Target, a DUF4411 family protein from Bombilactobacillus mellis: MAYIIDTNSLIDASIKWYNPAVFKSLWPKLSNCNDIFLTEQVCNEIKSPDILVKWVDSFNKQRIIKVDQQAVNEYRNVINRIVKLKYWTESGISQWTASPTKADPWLIAMAIVHNCTIVTMDGITNRIGQSRKIRGLPNKNSPSSVEPKIAPVANLFGIETITIYELLVKLKFTF

Starting antibody Fv: VH: QVQLVQSGAELKKPGSSVKVSCKASGYTFTQFFMNWVKQAPGQGLEWIGRIDPANGGTHYNQDFKDKATLTVDKSTNTAYMELSSLRSEDTAVYYCARRRLFAISDWGQGTLVTVSS VL: DIQMTQSPSTLSASVGDRVTITCKASENVLIFFSWYQQKPGKAPKLLIYGVDELQTGVPSRFSGSGSGTDFTLTISSLQPDDFATYYCGQQYGEPYTFGQGTKVEVK

Backbone model:
């Protein structure tokens, strides 16, 4: 199974959950795992902290997924679909599409094209000792002007989302 | 029917300012970005900036960030563009235009701003 | 900034001609590419969005094609109403930019 990791999962892991100064073996294990991929947009979004930037710079270039024509076609399909569903306003969706470096919609498109699981906390409510829960969709009668969340949209397309904690469990990482 | 109706032509002296209005109808004003575009006489199209009517957030073309100020009034479904410190090269037709997801799509009729002494 | 370069700048054509206008983007603009028609004294009118999608109410003699950086507008059989200036535009990277225009005029 191939996994792609969102920007905020990497940032929060590096700062909050699995600081590399404390969890020294984790980050080499992530970078050496053949099932872990990064998208080029995620790599481009990461500007801090310096230790994470260096980790991304040293990541295996062959496991950085780049945009191809299939990904462009699927990106268009994802965006067209969510516009028609009316959970979000076009200005809300435009915050996803407003910059070439915004990774979120590309993660979904690339997960569809490459049959990947997305590693994210975006749009997941999860408590220790409880089942994780994908955040509910906005009300169609009052569409959200806020940027869409990865997990709810991925779920609309049948794409699995897991947290970074769940990823470490699935990959049987121990420290 | 989407309509964007702009305020009338303006004749201004150098150094003054002007505020152009754009009243929207036929759609939910807060759900789409509003853009402003300049067209100097006999010239092409130059993007000035856009505003999110839901929250007032703006992005400007660097060439216009000290020239143009974009605002909205949600209660009247009206977007505004103010041009400051007017000079002769500001003489142009100014359009408001609504962005749909893949393109700037619906255009106002344009407002001619003429700057002359 | 993403430069949009149209060719040709001016085109003389007769009713019934097949007309082709090209636009090159200096960077990949994906699907955020559009074509506009403008007549003197009028606002631009969206013809084609998403590279190849016809805007509602635009005649089927207009078509768009291309990918990434190279785009083409085609009018299969020019009509009297089609004499106008045409602009390409990209709405992928800010500042949003337009081609310099192509004037289609009577031969």

The site is mostly helical, with a hydrophobic patch around I79, V83 and I93 and two prominent charges, R76 and E90. Antibody residues carry a VH or VL prefix and are numbered sequentially along each chain; unprefixed residues belong to the target. Every structure and binding outcome here is computed, and none is measured. Each step mutates the parent, the best design so far.

What happens with VH L101W, in CDR-H3?

Prediction: Binding is computed to be much weaker. The leucine nestles against I79, V83, I93 and S94 and makes a backbone hydrogen bond to E90. With tryptophan, no reliable binding arrangement emerges, suggesting that the double ring is too bulky for this patch.

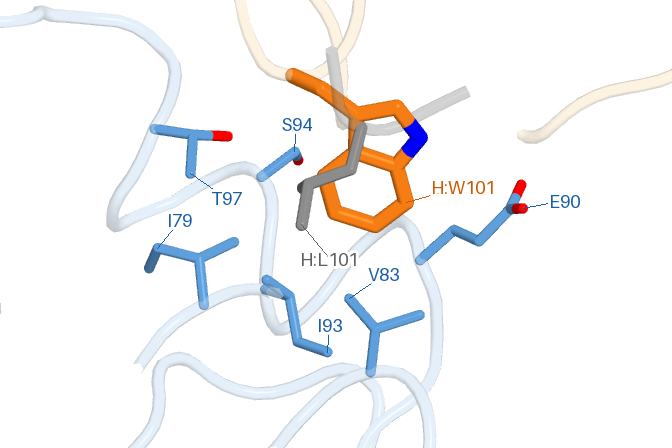
VH L101W, with the old side chain in gray, the new one in orange and target residues, including I79, V83 and I93, in blue. These views use one predicted model apiece and draw its polar contacts as dashes; the text counts only contacts that most of the models share.

How does VL Y92M/G93D fare in CDR-L3?

Prediction: It underperforms in silico. The tyrosine rests on P100, while the glycine has no stable contact. The mutant's placement is uncertain. Losing ring packing against proline could be responsible, as could replacing a flexible glycine with a charged residue.

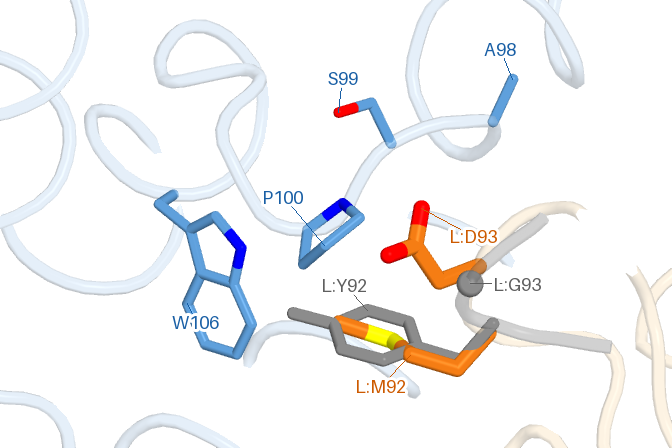
VL Y92M/G93D overlaid on the parent's pose, with A98, S99, P100 and W106.

What does VH F102M do in CDR-H3?

Prediction: The mutation is predicted to impair binding. Phenylalanine lies against I79 and N80, and the methionine variant cannot be placed reliably. A flexible chain may be a poor substitute for the broad ring, although both are hydrophobic.

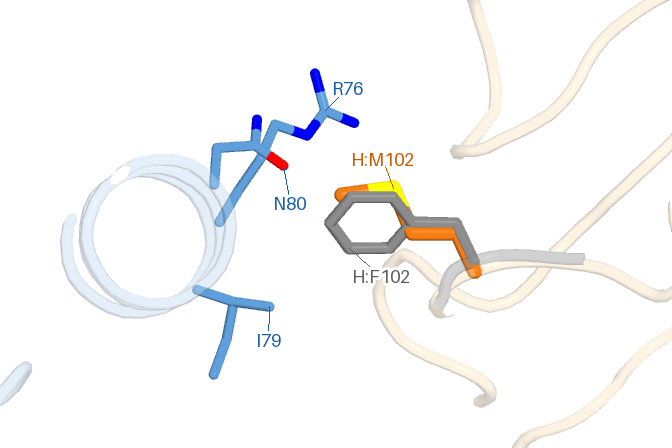
VH F102M beside R76, I79 and N80.

What follows from VH L101A/VL D52Q?

Prediction: Predicted binding is far weaker. Alanine removes most of the side chain covering the hydrophobic patch, and glutamine removes the CDR-L2 charge that pairs with R76. The complex becomes uncertain, and either loss could be the cause.

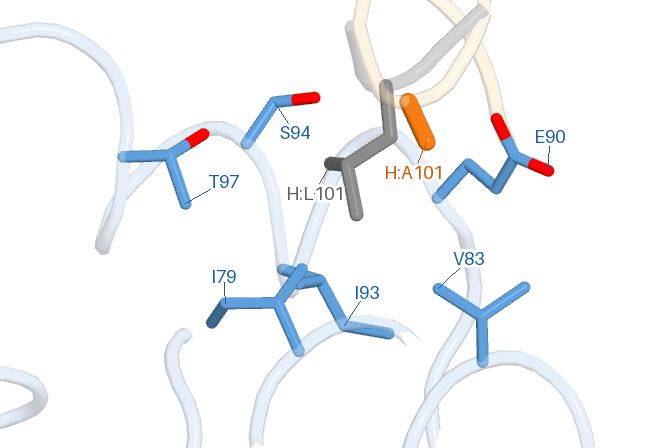
VH L101A overlaid on the parent's pose, with I79, V83 and I93.

How does the site respond to VL I31R, in CDR-L1?

Prediction: The change is computed to be highly unfavorable. Isoleucine leans on R76, so arginine would bring two positive charges together. Repulsion is plausible, though there is no dependable mutant structure to confirm it.

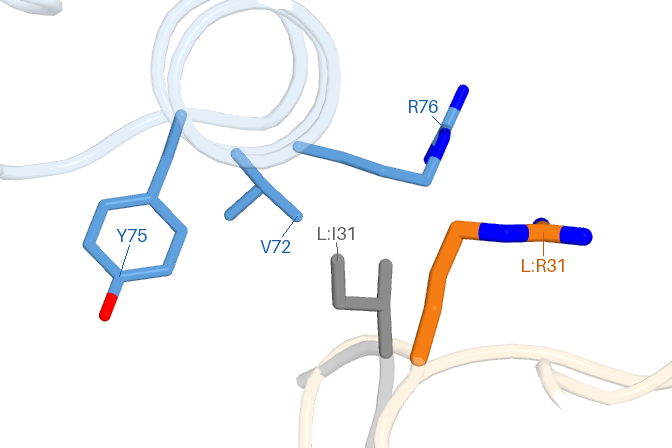
VL I31R beside V72, Y75 and R76.

What is the effect of VH R100Q, in CDR-H3?

Prediction: It is predicted to diminish binding sharply. Arginine lies along E90 and forms a salt bridge with it. Neutral glutamine cannot supply that charge pairing, which may explain why the mutant finds no convincing fit.

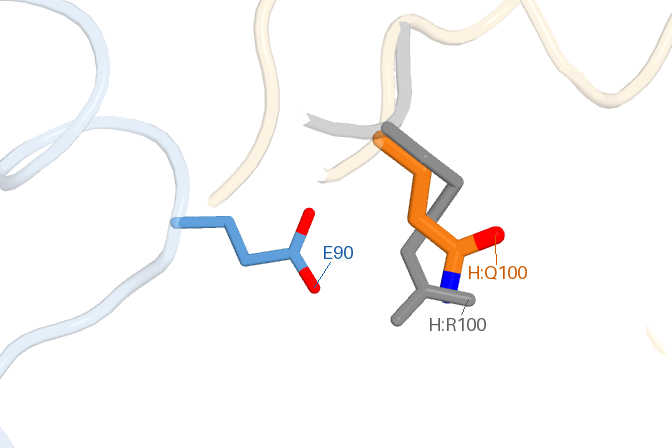
VH R100Q overlaid on the parent's pose, with E90.

What about VL I31V?

Prediction: Computed binding is essentially unchanged, and the parent stays. Valine keeps isoleucine's branching near the backbone and still touches R76, so the missing methyl group appears to contribute little.

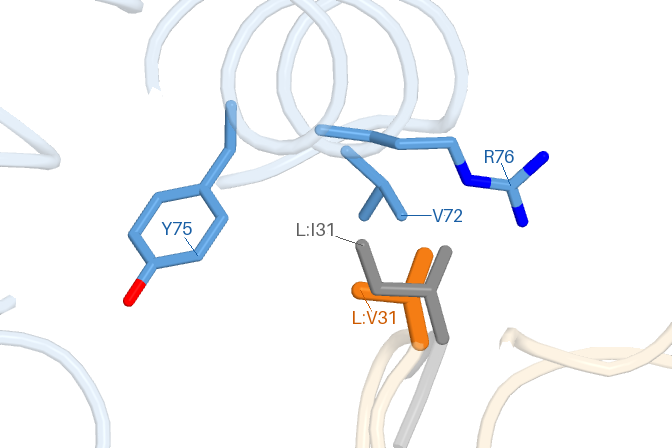
VL I31V beside V72, Y75 and R76.

And VL I31L?

Prediction: It outperforms the parent in silico and is carried forward. Where isoleucine meets R76, leucine meets V72 and Y75. Branching one carbon farther out may let it reach these nonpolar surfaces. Elsewhere, VH R99 gains contact with A98 and a hydrogen bond to the T97 backbone, and VH L101 gains a backbone hydrogen bond to T97, so the benefit may be spread across both chains.

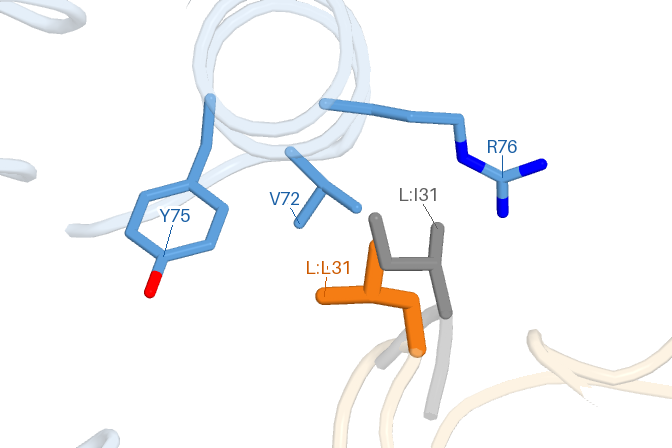
VL I31L beside V72, Y75 and R76.

What does VL F32L do at the neighboring position?

Prediction: Modelled binding is much weaker. Phenylalanine spans Y75, T97 and P100 in the parent, whereas the mutant has no well-defined placement. Leucine probably lacks the flat surface and reach to join these parts of the target.

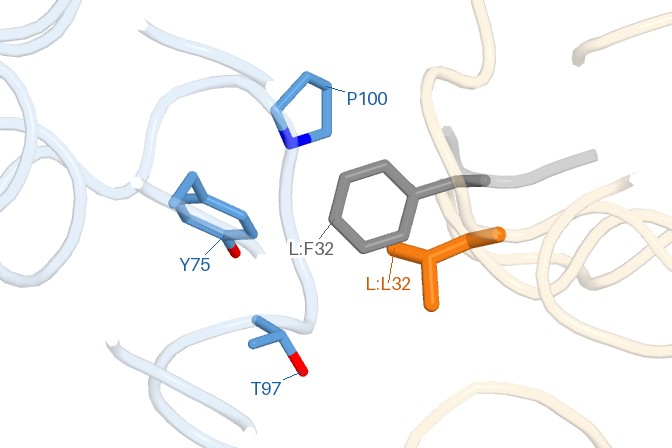
VL F32L among Y75, T97 and P100.

How does VH F102L/VL L30T compare with the parent?

Prediction: It underperforms by a wide margin in silico. VH F102 now contacts Y75 and I79, and VL L30 touches W106. Both mutations reduce hydrophobic surface, a possible reason the complex is no longer reliably modelled, but their effects cannot be separated.

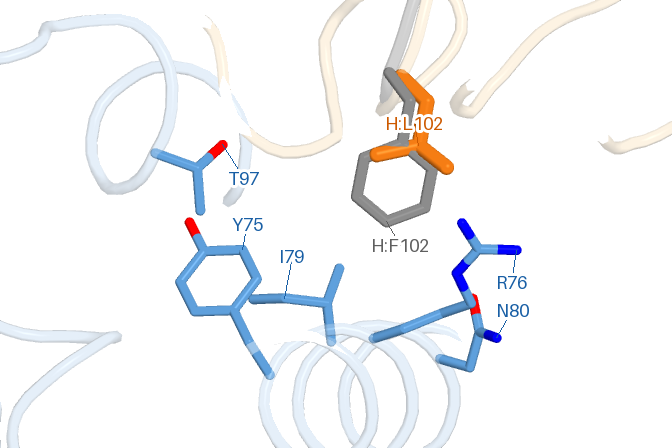
VH F102L beside Y75, R76, I79 and N80.

What happens with VH L101F?

Prediction: It is predicted to impair binding severely. The parent's leucine contacts I79, V83, E90 and I93, while the mutant's contacts cannot be assigned with confidence. Together with the tryptophan result, this suggests that the patch suits a compact aliphatic side chain better than a ring.

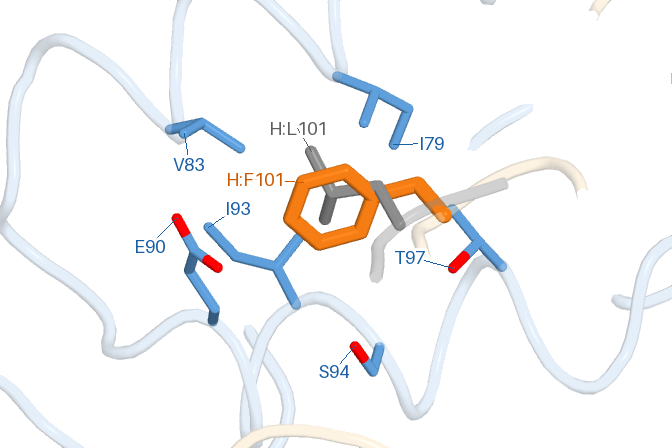
VH L101F among I79, V83, E90 and I93.

What does VL L30Y do in CDR-L1?

Prediction: It is predicted to boost binding, and joins VL I31L in the parent. Tyrosine keeps the W106 contact and also reaches V67. The larger ring's packing apparently outweighs two contacts lost elsewhere, VL F32 with P100 and VL Y92 with T101.

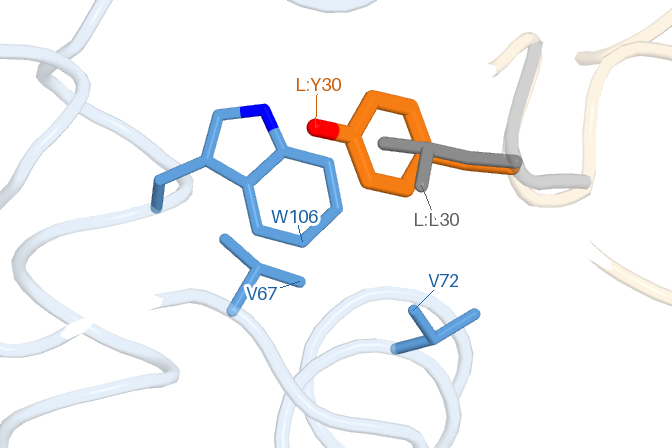
VL L30Y beside V67, V72 and W106.

How does VL Y96F fare in CDR-L3?

Prediction: It is about level with the parent in silico and is not kept. Tyrosine only grazes A98, and phenylalanine makes no lasting contact. VH D52 switches its hydrogen bond from Q95 to S91, while VH T30 loses its bond to S91 and VH R99 its contact with A98. The hydroxyl seems dispensable in this parent.

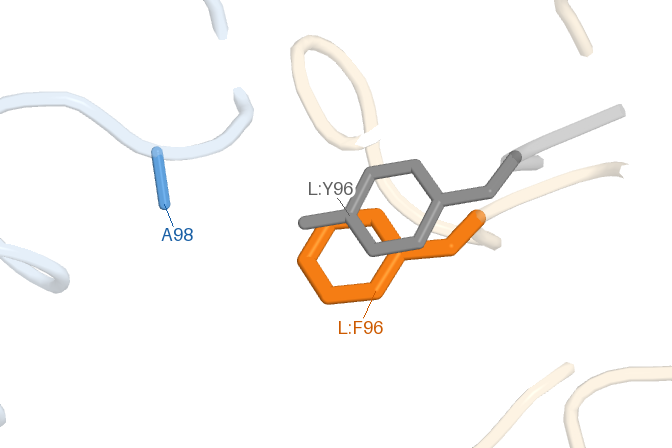
VL Y96F beside A98.

What follows from VH F32K/F33Y, in CDR-H1?

Prediction: The pair is computed to be strongly unfavorable. VH F32 covers E90, and VH F33 lies against S91 and S94. Lysine could in principle pair with E90, and tyrosine could bond to a serine, yet no trustworthy arrangement appears. Lost ring packing or a crowded hydroxyl might be responsible.

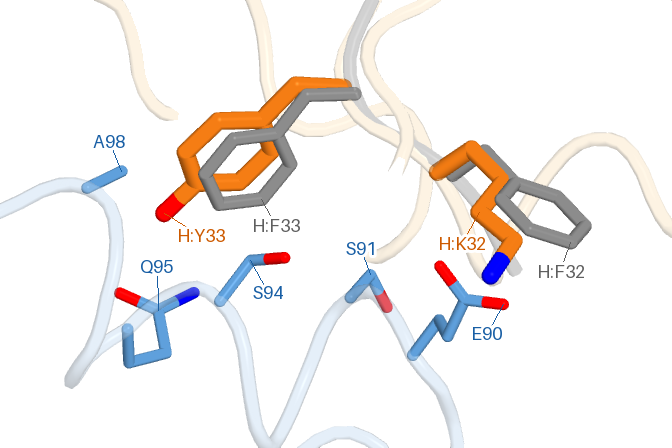
VH F32K/F33Y overlaid on the parent's pose, with E90, S91 and S94.

What is the effect of VH R100I/VL Y30F?

Prediction: Predicted binding is far weaker. Isoleucine cannot form the E90 salt bridge, while phenylalanine drops the hydroxyl from the ring facing V67 and W106. The mutant's placement is unresolved. The earlier VH R100Q result points toward the lost charge, but VL Y30F is not tested alone.

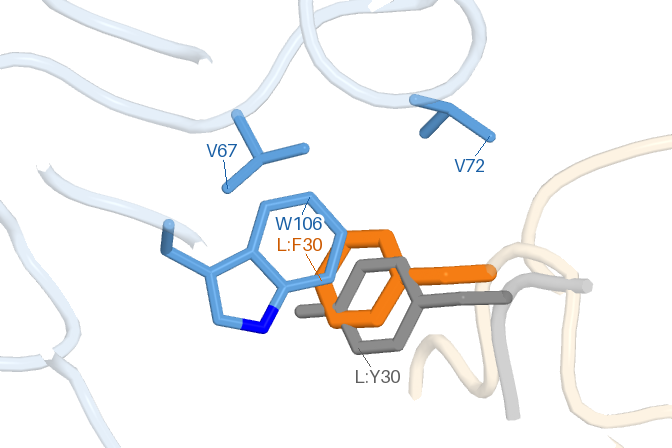
VL Y30F beside V67, V72 and W106.

What about VH R50K, in CDR-H2?

Prediction: Computed binding hardly changes, so the parent stays. Arginine only brushes A98, and lysine has no persistent contact. Nearby gains, such as VH D52 bonding to S91 and VL Y92 touching S99, may offset contacts lost by VH T30, VH R99 and VH L101.

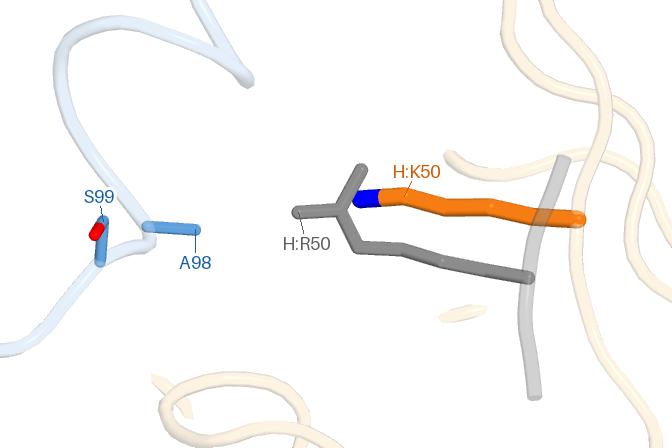
VH R50K beside A98 and S99.

How does VH Q31S/VL P95T compare with the parent?

Prediction: Predicted binding is stronger, and both mutations are kept. In CDR-H1, serine retains the T89 contact and the backbone-to-backbone hydrogen bond with S91, and adds one with E90. Neither proline nor threonine at VL 95, in CDR-L3, steadily touches the target. Meanwhile, VH R50 settles against A98 and hydrogen-bonds to its backbone and to S99. A smaller side chain or a freer loop may adjust the fit, but neither mutation can be credited alone.

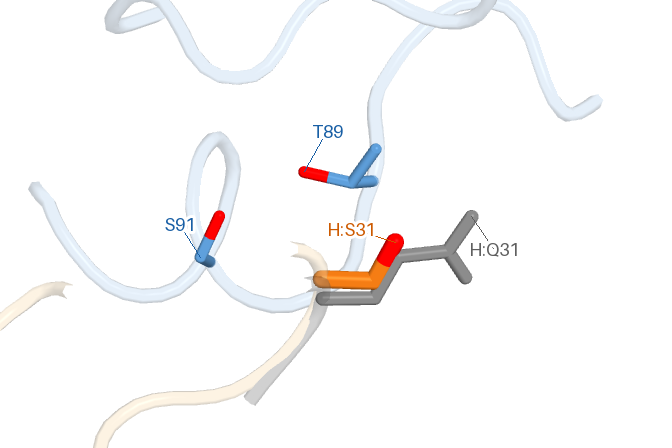
VH Q31S beside T89 and S91.

The best design combines VH Q31S with VL L30Y/I31L/P95T. It far outperforms the start in silico, and its interface is predicted with confidence.

Its sequence: VH: QVQLVQSGAELKKPGSSVKVSCKASGYTFTSFFMNWVKQAPGQGLEWIGRIDPANGGTHYNQDFKDKATLTVDKSTNTAYMELSSLRSEDTAVYYCARRRLFAISDWGQGTLVTVSS VL: DIQMTQSPSTLSASVGDRVTITCKASENVYLFFSWYQQKPGKAPKLLIYGVDELQTGVPSRFSGSGSGTDFTLTISSLQPDDFATYYCGQQYGETYTFGQGTKVEVK

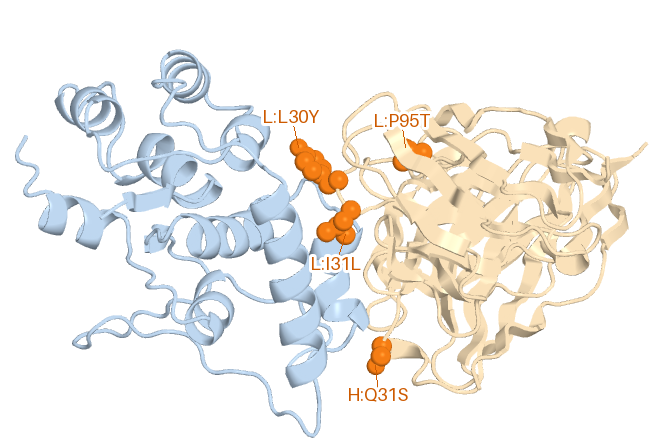
The final complex, with the target in pale blue, the antibody in pale orange and side chains that differ from the start as orange spheres.

What does this target want from a binder? The predictions favor closely fitted hydrophobic packing flanked by complementary charges. On VH, that means leucine at 101 against I79, V83 and I93, phenylalanine at 102 against Y75 and I79, and arginine at 100 paired with E90. On VL, it means tyrosine at 30 reaching V67 and W106, leucine at 31 against V72, Y75 and R76, and phenylalanine at 32 spanning Y75, T97 and P100.

The best model also retains salt bridges from VL D52 and VL E53 to R76, rings at VH F32, VH F33 and VL Y92, and backbone bonds from VH S31 to E90 and S91, although no step isolates their contributions. The predictions argue against aromatic bulk at VH 101, a neutral residue at VH 100, positive charge at VL 31, and giving up the rings at VH 102 or VL 32.